User: How does a small helical binder cover a greasy patch, rich in aromatic rings, while accommodating the charges around its rim? That is the problem posed by this DUF2486 family protein from Microvirga.

Target: MNREQQAARVEKIVTTIAERAVSVPPDHRSAYIQDEVEKVRQAFLQTYEADEGLRACAMAFVDKMSGWIEARVHALETEAEAVGKTEADEGRTEPHS

Starting minibinder: SIIEEKETKKEMLDLMKHKGIKNKKDMEKFVKELEKEIKEHPENEIIVVFMQWVIYRLKKIFS

This is the structural model for those sequences.
Amino acid sequence: MNREQQAARVEKIVTTIAERAVSVPPDHRSAYIQDEVEKVRQAFLQTYEADEGLRACAMAFVDKMSGWIEARVHALETEAEAVGKTEADEGRTEPHS
Amino acid sequence: SIIEEKETKKEMLDLMKHKGIKNKKDMEKFVKELEKEIKEHPENEIIVVFMQWVIYRLKKIFS
Repeated sequence: MNREQQAARVEKIVTTIAERAVSVPPDHRSAYIQDEVEKVRQAFLQTYEADEGLRACAMAFVDKMSGWIEARVHALETEAEAVGKTEADEGRTEPHS
Repeated sequence: SIIEEKETKKEMLDLMKHKGIKNKKDMEKFVKELEKEIKEHPENEIIVVFMQWVIYRLKKIFS
């Protein structure tokens, strides 16, 4: 598998979780992200219960993925705020019209 | 970044030690086992992506 295919698969998973997180009320968003990351962590711990080497690699991967999700959520929040401001300013030149 | 895995290099080296991967042939055998696991159990996308990440890292080290 080449780098572009791997990056696309990672981005798809990260973006899916991030898009769901931004649909959650802002004061529950961090908890939602933590719950999703914890589900992934537990799946890896179960999968590699007897495989110490892969288990350690999986935990490092989960930490990286958590950071990617948080960064994507922040980007989506920033984009949504910018769109909302544009709509308030002009009212008729909305990006989604 | 793909090259920015200095922090994860330790985990990869520990994995190689744990699995007895000492040369390219050992690495290729282990990779084949991971690819078989992916093919037989594709249902958990996050585990598949993780295994593919491990394969990529191993091939990079021995390239």

Model: It takes side chains matched in both shape and chemistry. All structures and outcomes here are computed, not measured, with each effect judged by comparing predicted interfaces.

User: Binder E11, in helix 1, touches target A60, and M51, in helix 3, touches target Y48. Would E11I/M51L tighten or loosen the grip?

Model: Tighten it, by prediction, so this becomes the current lead. I11 reaches target C57 as well as A60, while L51 only grazes Y48. Isoleucine probably suits that nonpolar spot better than a carboxylate, though neither mutation is tested alone.

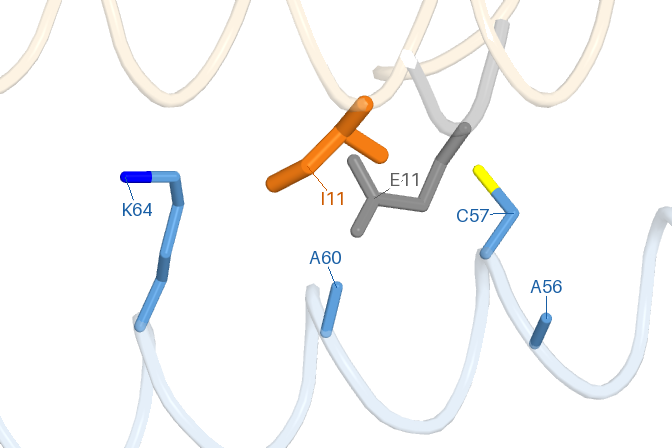
E11I beside target C57 and A60, with the old side chain gray, the new one orange and target residues blue. Dashes in these pictures mark polar contacts in a single prediction; the text counts only contacts that most of the models share.

User: Binder E4 hydrogen-bonds to target W68, and I11 covers target C57 and A60. Rate E4I/I11M: helps, hurts, or neutral?

Model: Hurts badly, in the model. I4 rests against W68 without the hydrogen bond, and M11 loses C57. Either loss could contribute.

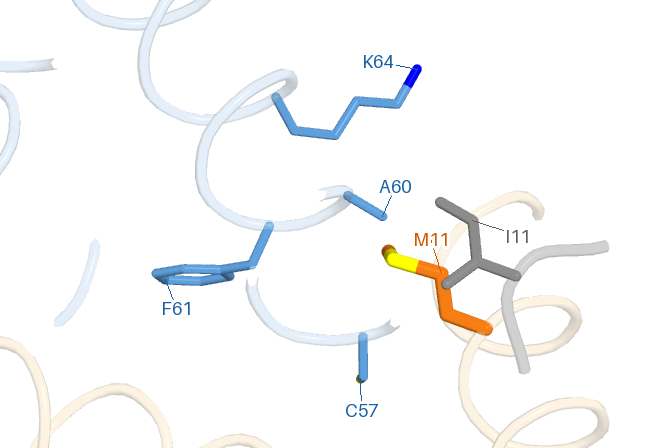
I11M near target C57, A60 and F61.

User: Is E4I/V49E neutral for binding? Binder E4 bonds to target W68, and V49 lies against target R9, V10 and I13.

Model: No, it's predicted to be very detrimental. I4 has no stable partner, and E49 forms a salt bridge with R9 but leaves I13. The charge pair apparently cannot repay the lost packing and hydrogen bond.

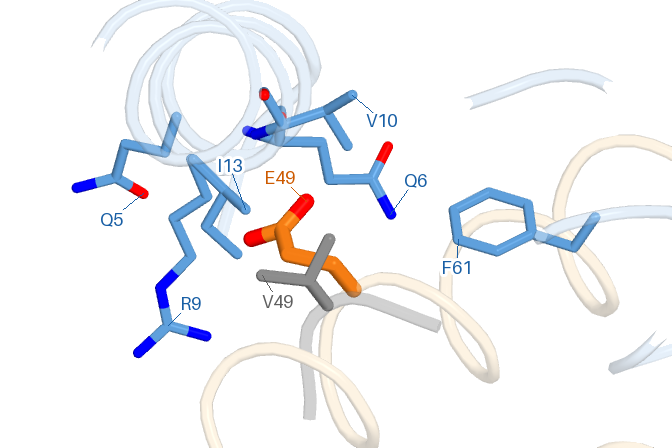
V49E among target R9, V10 and I13.

User: Binder I2 and I55 make no lasting target contact, while Y56 meets target R3. Would I2Y/I55K/Y56I tighten or loosen the hold?

Model: Neither, likely: predicted binding is about the same, and the current lead stays. I56 touches target R3 and Q6, while Y2 and K55 remain off the interface.

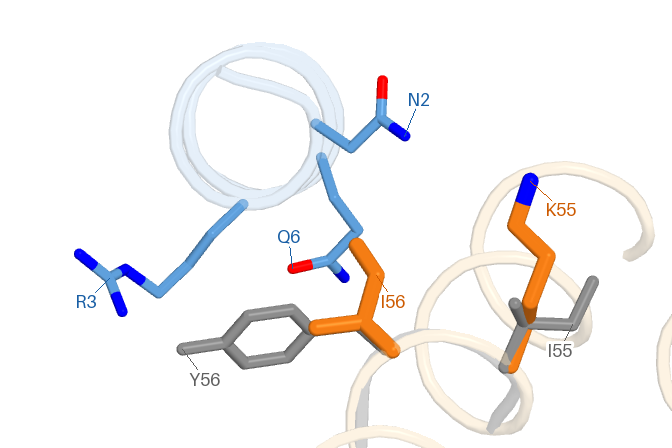
Y56I and I55K, with target N2, R3 and Q6.

User: Binder H18 touches target E52 and G53, and F50 nestles among target F44, Y48, L54, C57, A58 and F61. How does H18S/F50H rate?

Model: It hurts predicted binding. S18 only brushes G53, and H50 hydrogen-bonds to Y48 but loses L54. A polar ring may suit this oily pocket poorly, though the shorter side chain at 18 could also matter.

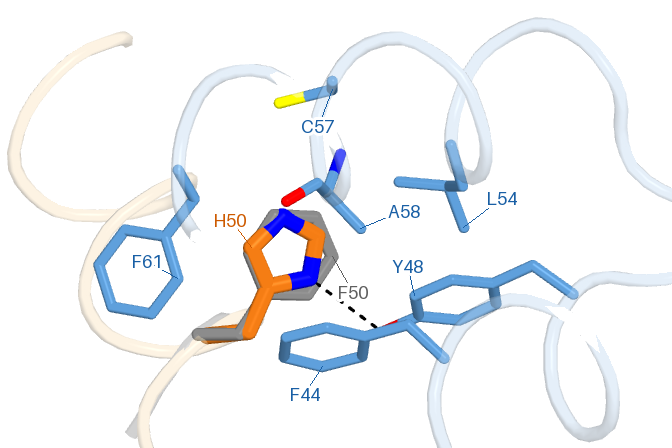
F50H amid target F44, Y48 and F61.

User: Binder I11 covers target C57 and A60, F50 fills that pocket, and L51 grazes target Y48. Is I11L/F50I/L51F a neutral change?

Model: No, computed binding is far worse. L11 loses C57, and I50 keeps only target F44 and F61. F51 gathers target F44, Y48 and L54, but a ring next door seemingly cannot make up for the losses.

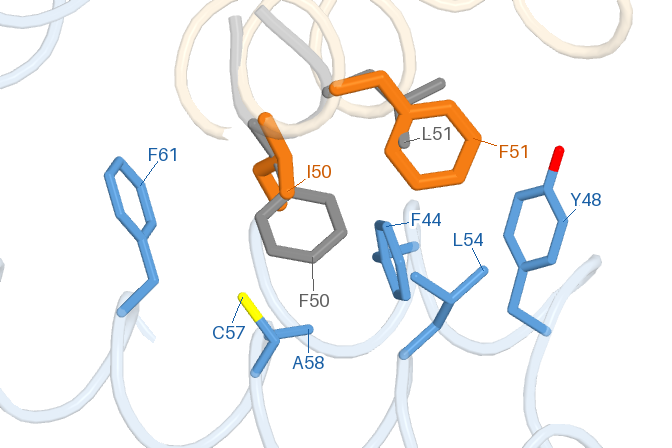
F50I and L51F, with target F44, Y48, L54 and F61.

User: Would I2K/I11L/W53F strengthen or weaken the grip? Binder I2 is off the interface, I11 meets target C57 and A60, and W53 meets target F61 and K64.

Model: Neither, the model suggests, so the current lead stands. K2 finds no partner, L11 holds both C57 and A60 this time, and F53 retains F61. A smaller aromatic ring seems adequate at 53.

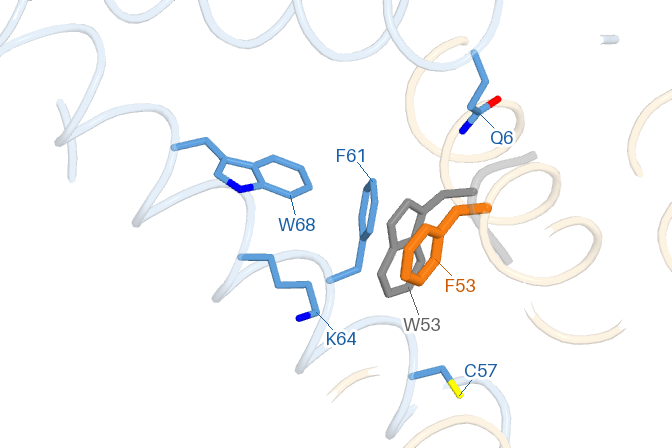
W53F near target F61 and K64.

User: Binder E4 bonds to target W68, while L51 and V54 skim target Y48 and C57, respectively. Does E4K/L51A/V54T help, hurt, or do neither?

Model: It hurts greatly, by prediction. None of the new residues keeps a stable target contact. Reversing the charge at 4 and reducing the nonpolar surface of helix 3 may both contribute.

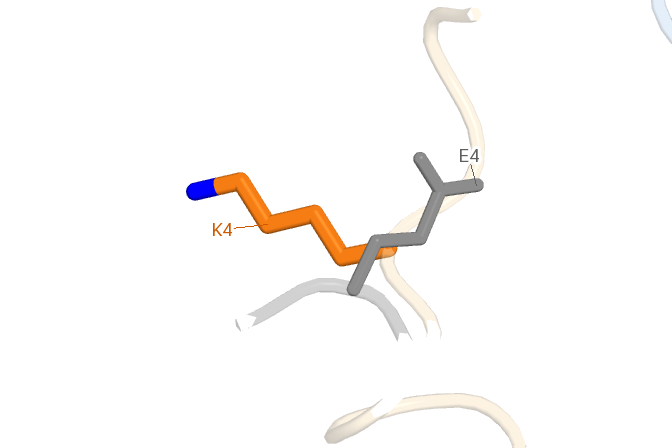
E4K with the old binder overlaid on the new pose, and no target residue near enough to draw.

User: Is I2Y/Y56I neutral? Binder I2 has no regular partner, and Y56 leans on target R3.

Model: No, it's predicted to be beneficial, and it becomes the current lead. I56 adds target Q6 while Y2 stays uninvolved, making 56 the likelier contributor. The earlier trial with this pair differs only by I55K, so that lysine appears to cancel the gain, although it makes no target contact that would explain why.

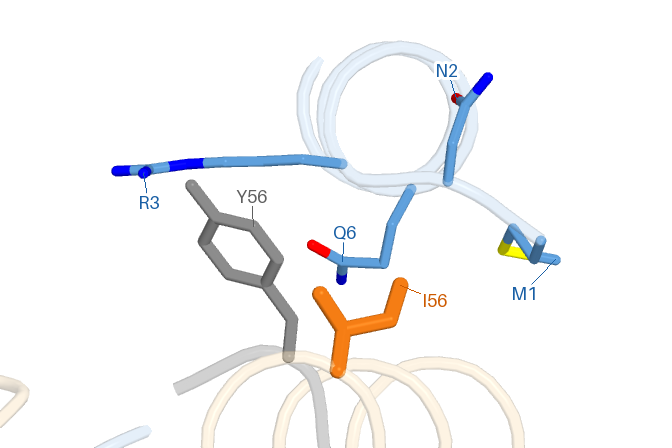
Y56I beside target R3 and Q6.

User: Binder L15 contacts target G53, L54 and C57, and R57 sits near the likewise positive target R3. Tighter or looser with L15V/R57I?

Model: Much looser, as modelled. V15 loses L54, and I57 engages nothing. Valine's shorter reach may outweigh any relief from charge repulsion, but the two effects aren't separated.

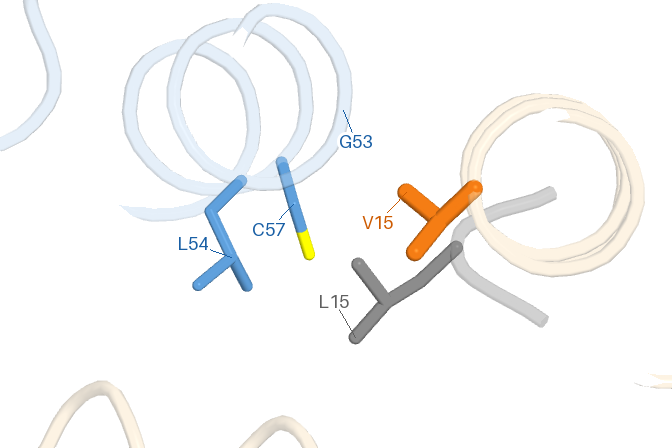
L15V facing target G53, L54 and C57.

User: Binder I3 lacks a lasting contact, Q52 touches target M1, and V54 skims target C57. How would you rate I3Y/Q52Y/V54I?

Model: It helps predicted binding, and all three mutations join the current lead. Y3 stays off the interface, Y52 keeps M1, and I54 settles against C57. The extra carbon at 54 plausibly fills a gap, though the credit cannot be divided. Binder E45 also gains a salt bridge with target R9.

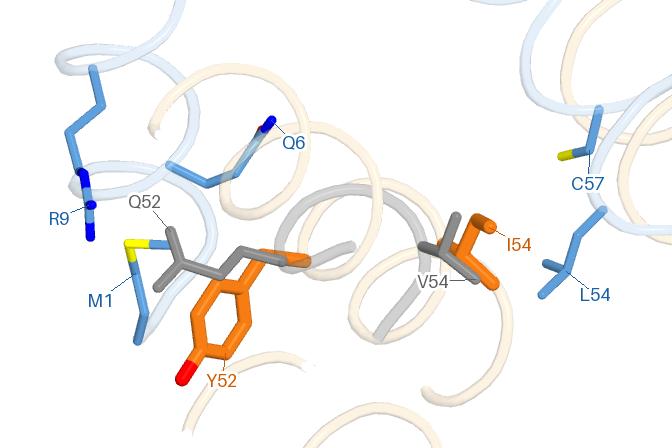
Q52Y and V54I, with target M1 and C57.

User: Binder I11 covers target C57 and A60, and W53 spans target F61 and K64. Is I11D/W53L neutral?

Model: No, it's expected to be detrimental. D11 makes only glancing contacts, and L53 keeps F61 alone. The salt bridge from binder E7 to target K64 also disappears. A charge on a nonpolar patch and the loss of a ring are both plausible causes.

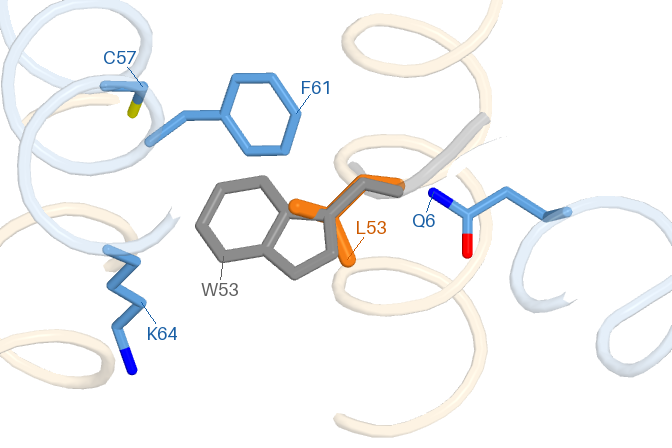
W53L near target F61 and K64.

User: Binder V49 touches target R9, V10, I13 and F61, with a backbone hydrogen bond to Q6. Binder W53 meets target F61 and K64. Would V49F/W53L tighten or loosen things?

Model: Loosen them considerably, in the prediction, and the binder shifts position. F49 keeps only V10 and I13, while L53 meets target V10, F61 and W68. Phenylalanine may be too bulky for valine's niche.

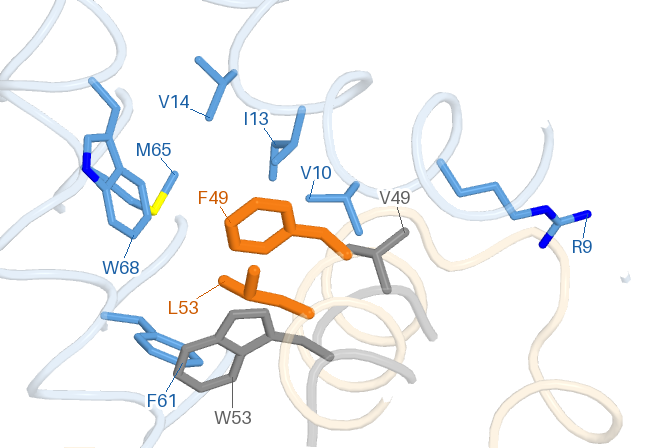
V49F and W53L among target V10, I13, F61 and W68.

User: Binder H18 rests on target E52 and G53, and V49 occupies that same niche. What's the verdict on H18Y/V49L?

Model: It hurts modelled binding. Y18 adds a hydrogen bond to the backbone of E52, but L49 loses target F61 and the bond to Q6. Position 49 again seems to prefer a compact side chain, although Y18 may share the blame.

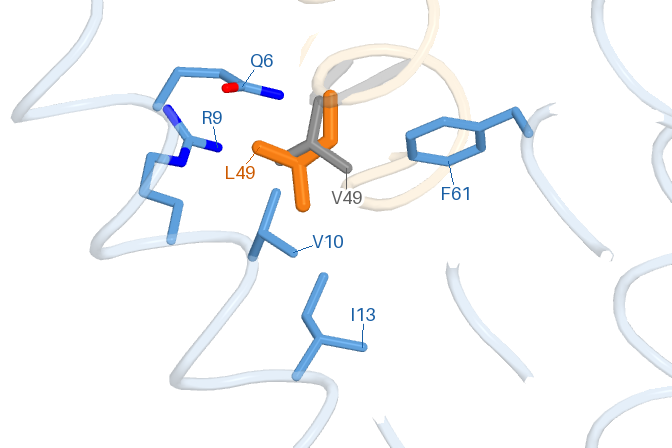
V49L with target Q6, V10, I13 and F61.

User: Binder E5 grazes target R3, and F50 contacts target F44, Y48, C57, A58 and F61. Does E5Y/F50I leave binding unchanged?

Model: No, it's computed to be strongly detrimental. Y5 has no lasting partner, and I50 loses Y48 and C57. Both trials containing F50I fare very poorly, suggesting that isoleucine cannot span the pocket as a flat ring does.

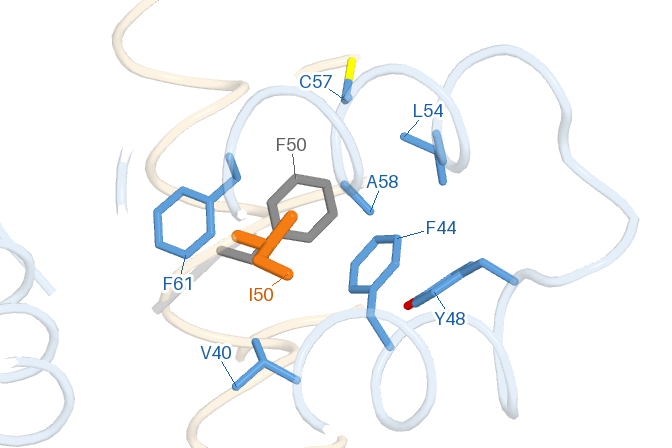
F50I amid target F44, Y48, C57 and F61.

User: Binder E5 skims target R3, and I47 lies on target F44 and T47. Would E5D/I47K firm up or relax the grip?

Model: Probably neither, by prediction, so the current lead is kept. D5 forms a salt bridge with target K64, K47 makes only light contacts, and binder E4 loses its bond to target W68. Gains and losses may balance.

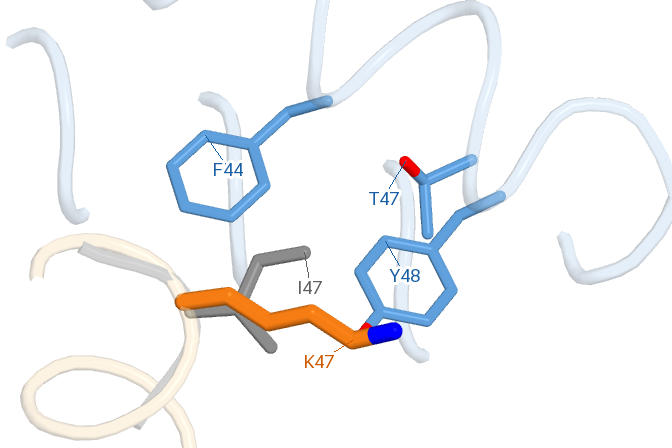
I47K beside target F44, T47 and Y48.

User: Binder H18 touches target E52 and G53, and Y52 touches target M1. Rate H18N/Y52D: helpful, harmful, or neutral?

Model: Harmful, the model says. N18 keeps only G53, while D52 touches target M1 and Q6. Binder E45 loses target R9 and I13, and binder L15 loses target L54, so the cost may be spread across the interface.

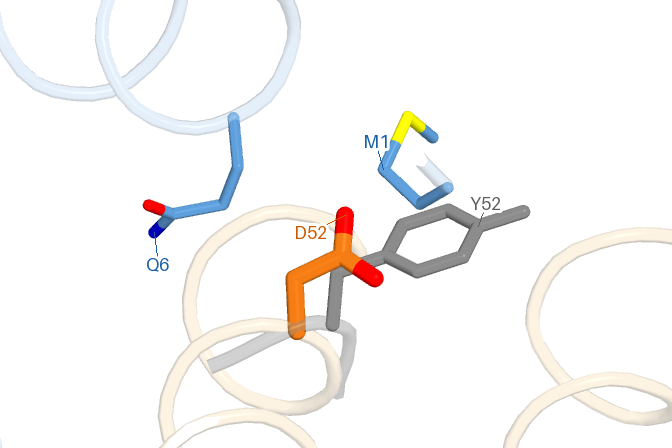
Y52D near target M1 and Q6.

User: Which design comes out best overall?

Model: The one carrying I2Y/I3Y/E11I/M51L/Q52Y/V54I/Y56I. It is predicted to bind far better than the start, with a confidently modelled interface.

Final design: SYYEEKETKKIMLDLMKHKGIKNKKDMEKFVKELEKEIKEHPENEIIVVFLYWIIIRLKKIFS

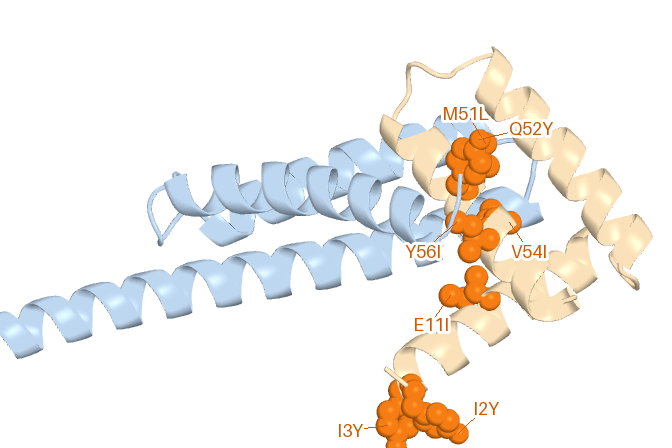
The whole final complex, with the target pale blue, the binder pale orange and side chains that differ from the start as orange spheres.

User: What does this target want from a binder?

Model: The predictions favor a closely fitted nonpolar core, though most positions are judged from combined mutations. On binder helix 3, that means phenylalanine at 50 among target F44, Y48 and F61, compact valine at 49 against target V10 and I13, and an aromatic ring at 53. Isoleucine appears to suit 54 and 56. On helix 1, they favor isoleucine or leucine at 11 over target C57 and A60, leucine at 15 reaching target L54, and histidine at 18.

Around the rim, binder E7, K19 and E45 pair with target K64, D51 and R9, respectively. Binder E4 seems worth keeping, although its bond to target W68 is not always needed. The predictions argue against charge at 11 or 49, extra bulk at 49, a shorter side chain at 15, lysine at 55, and a polar or ringless residue at 50.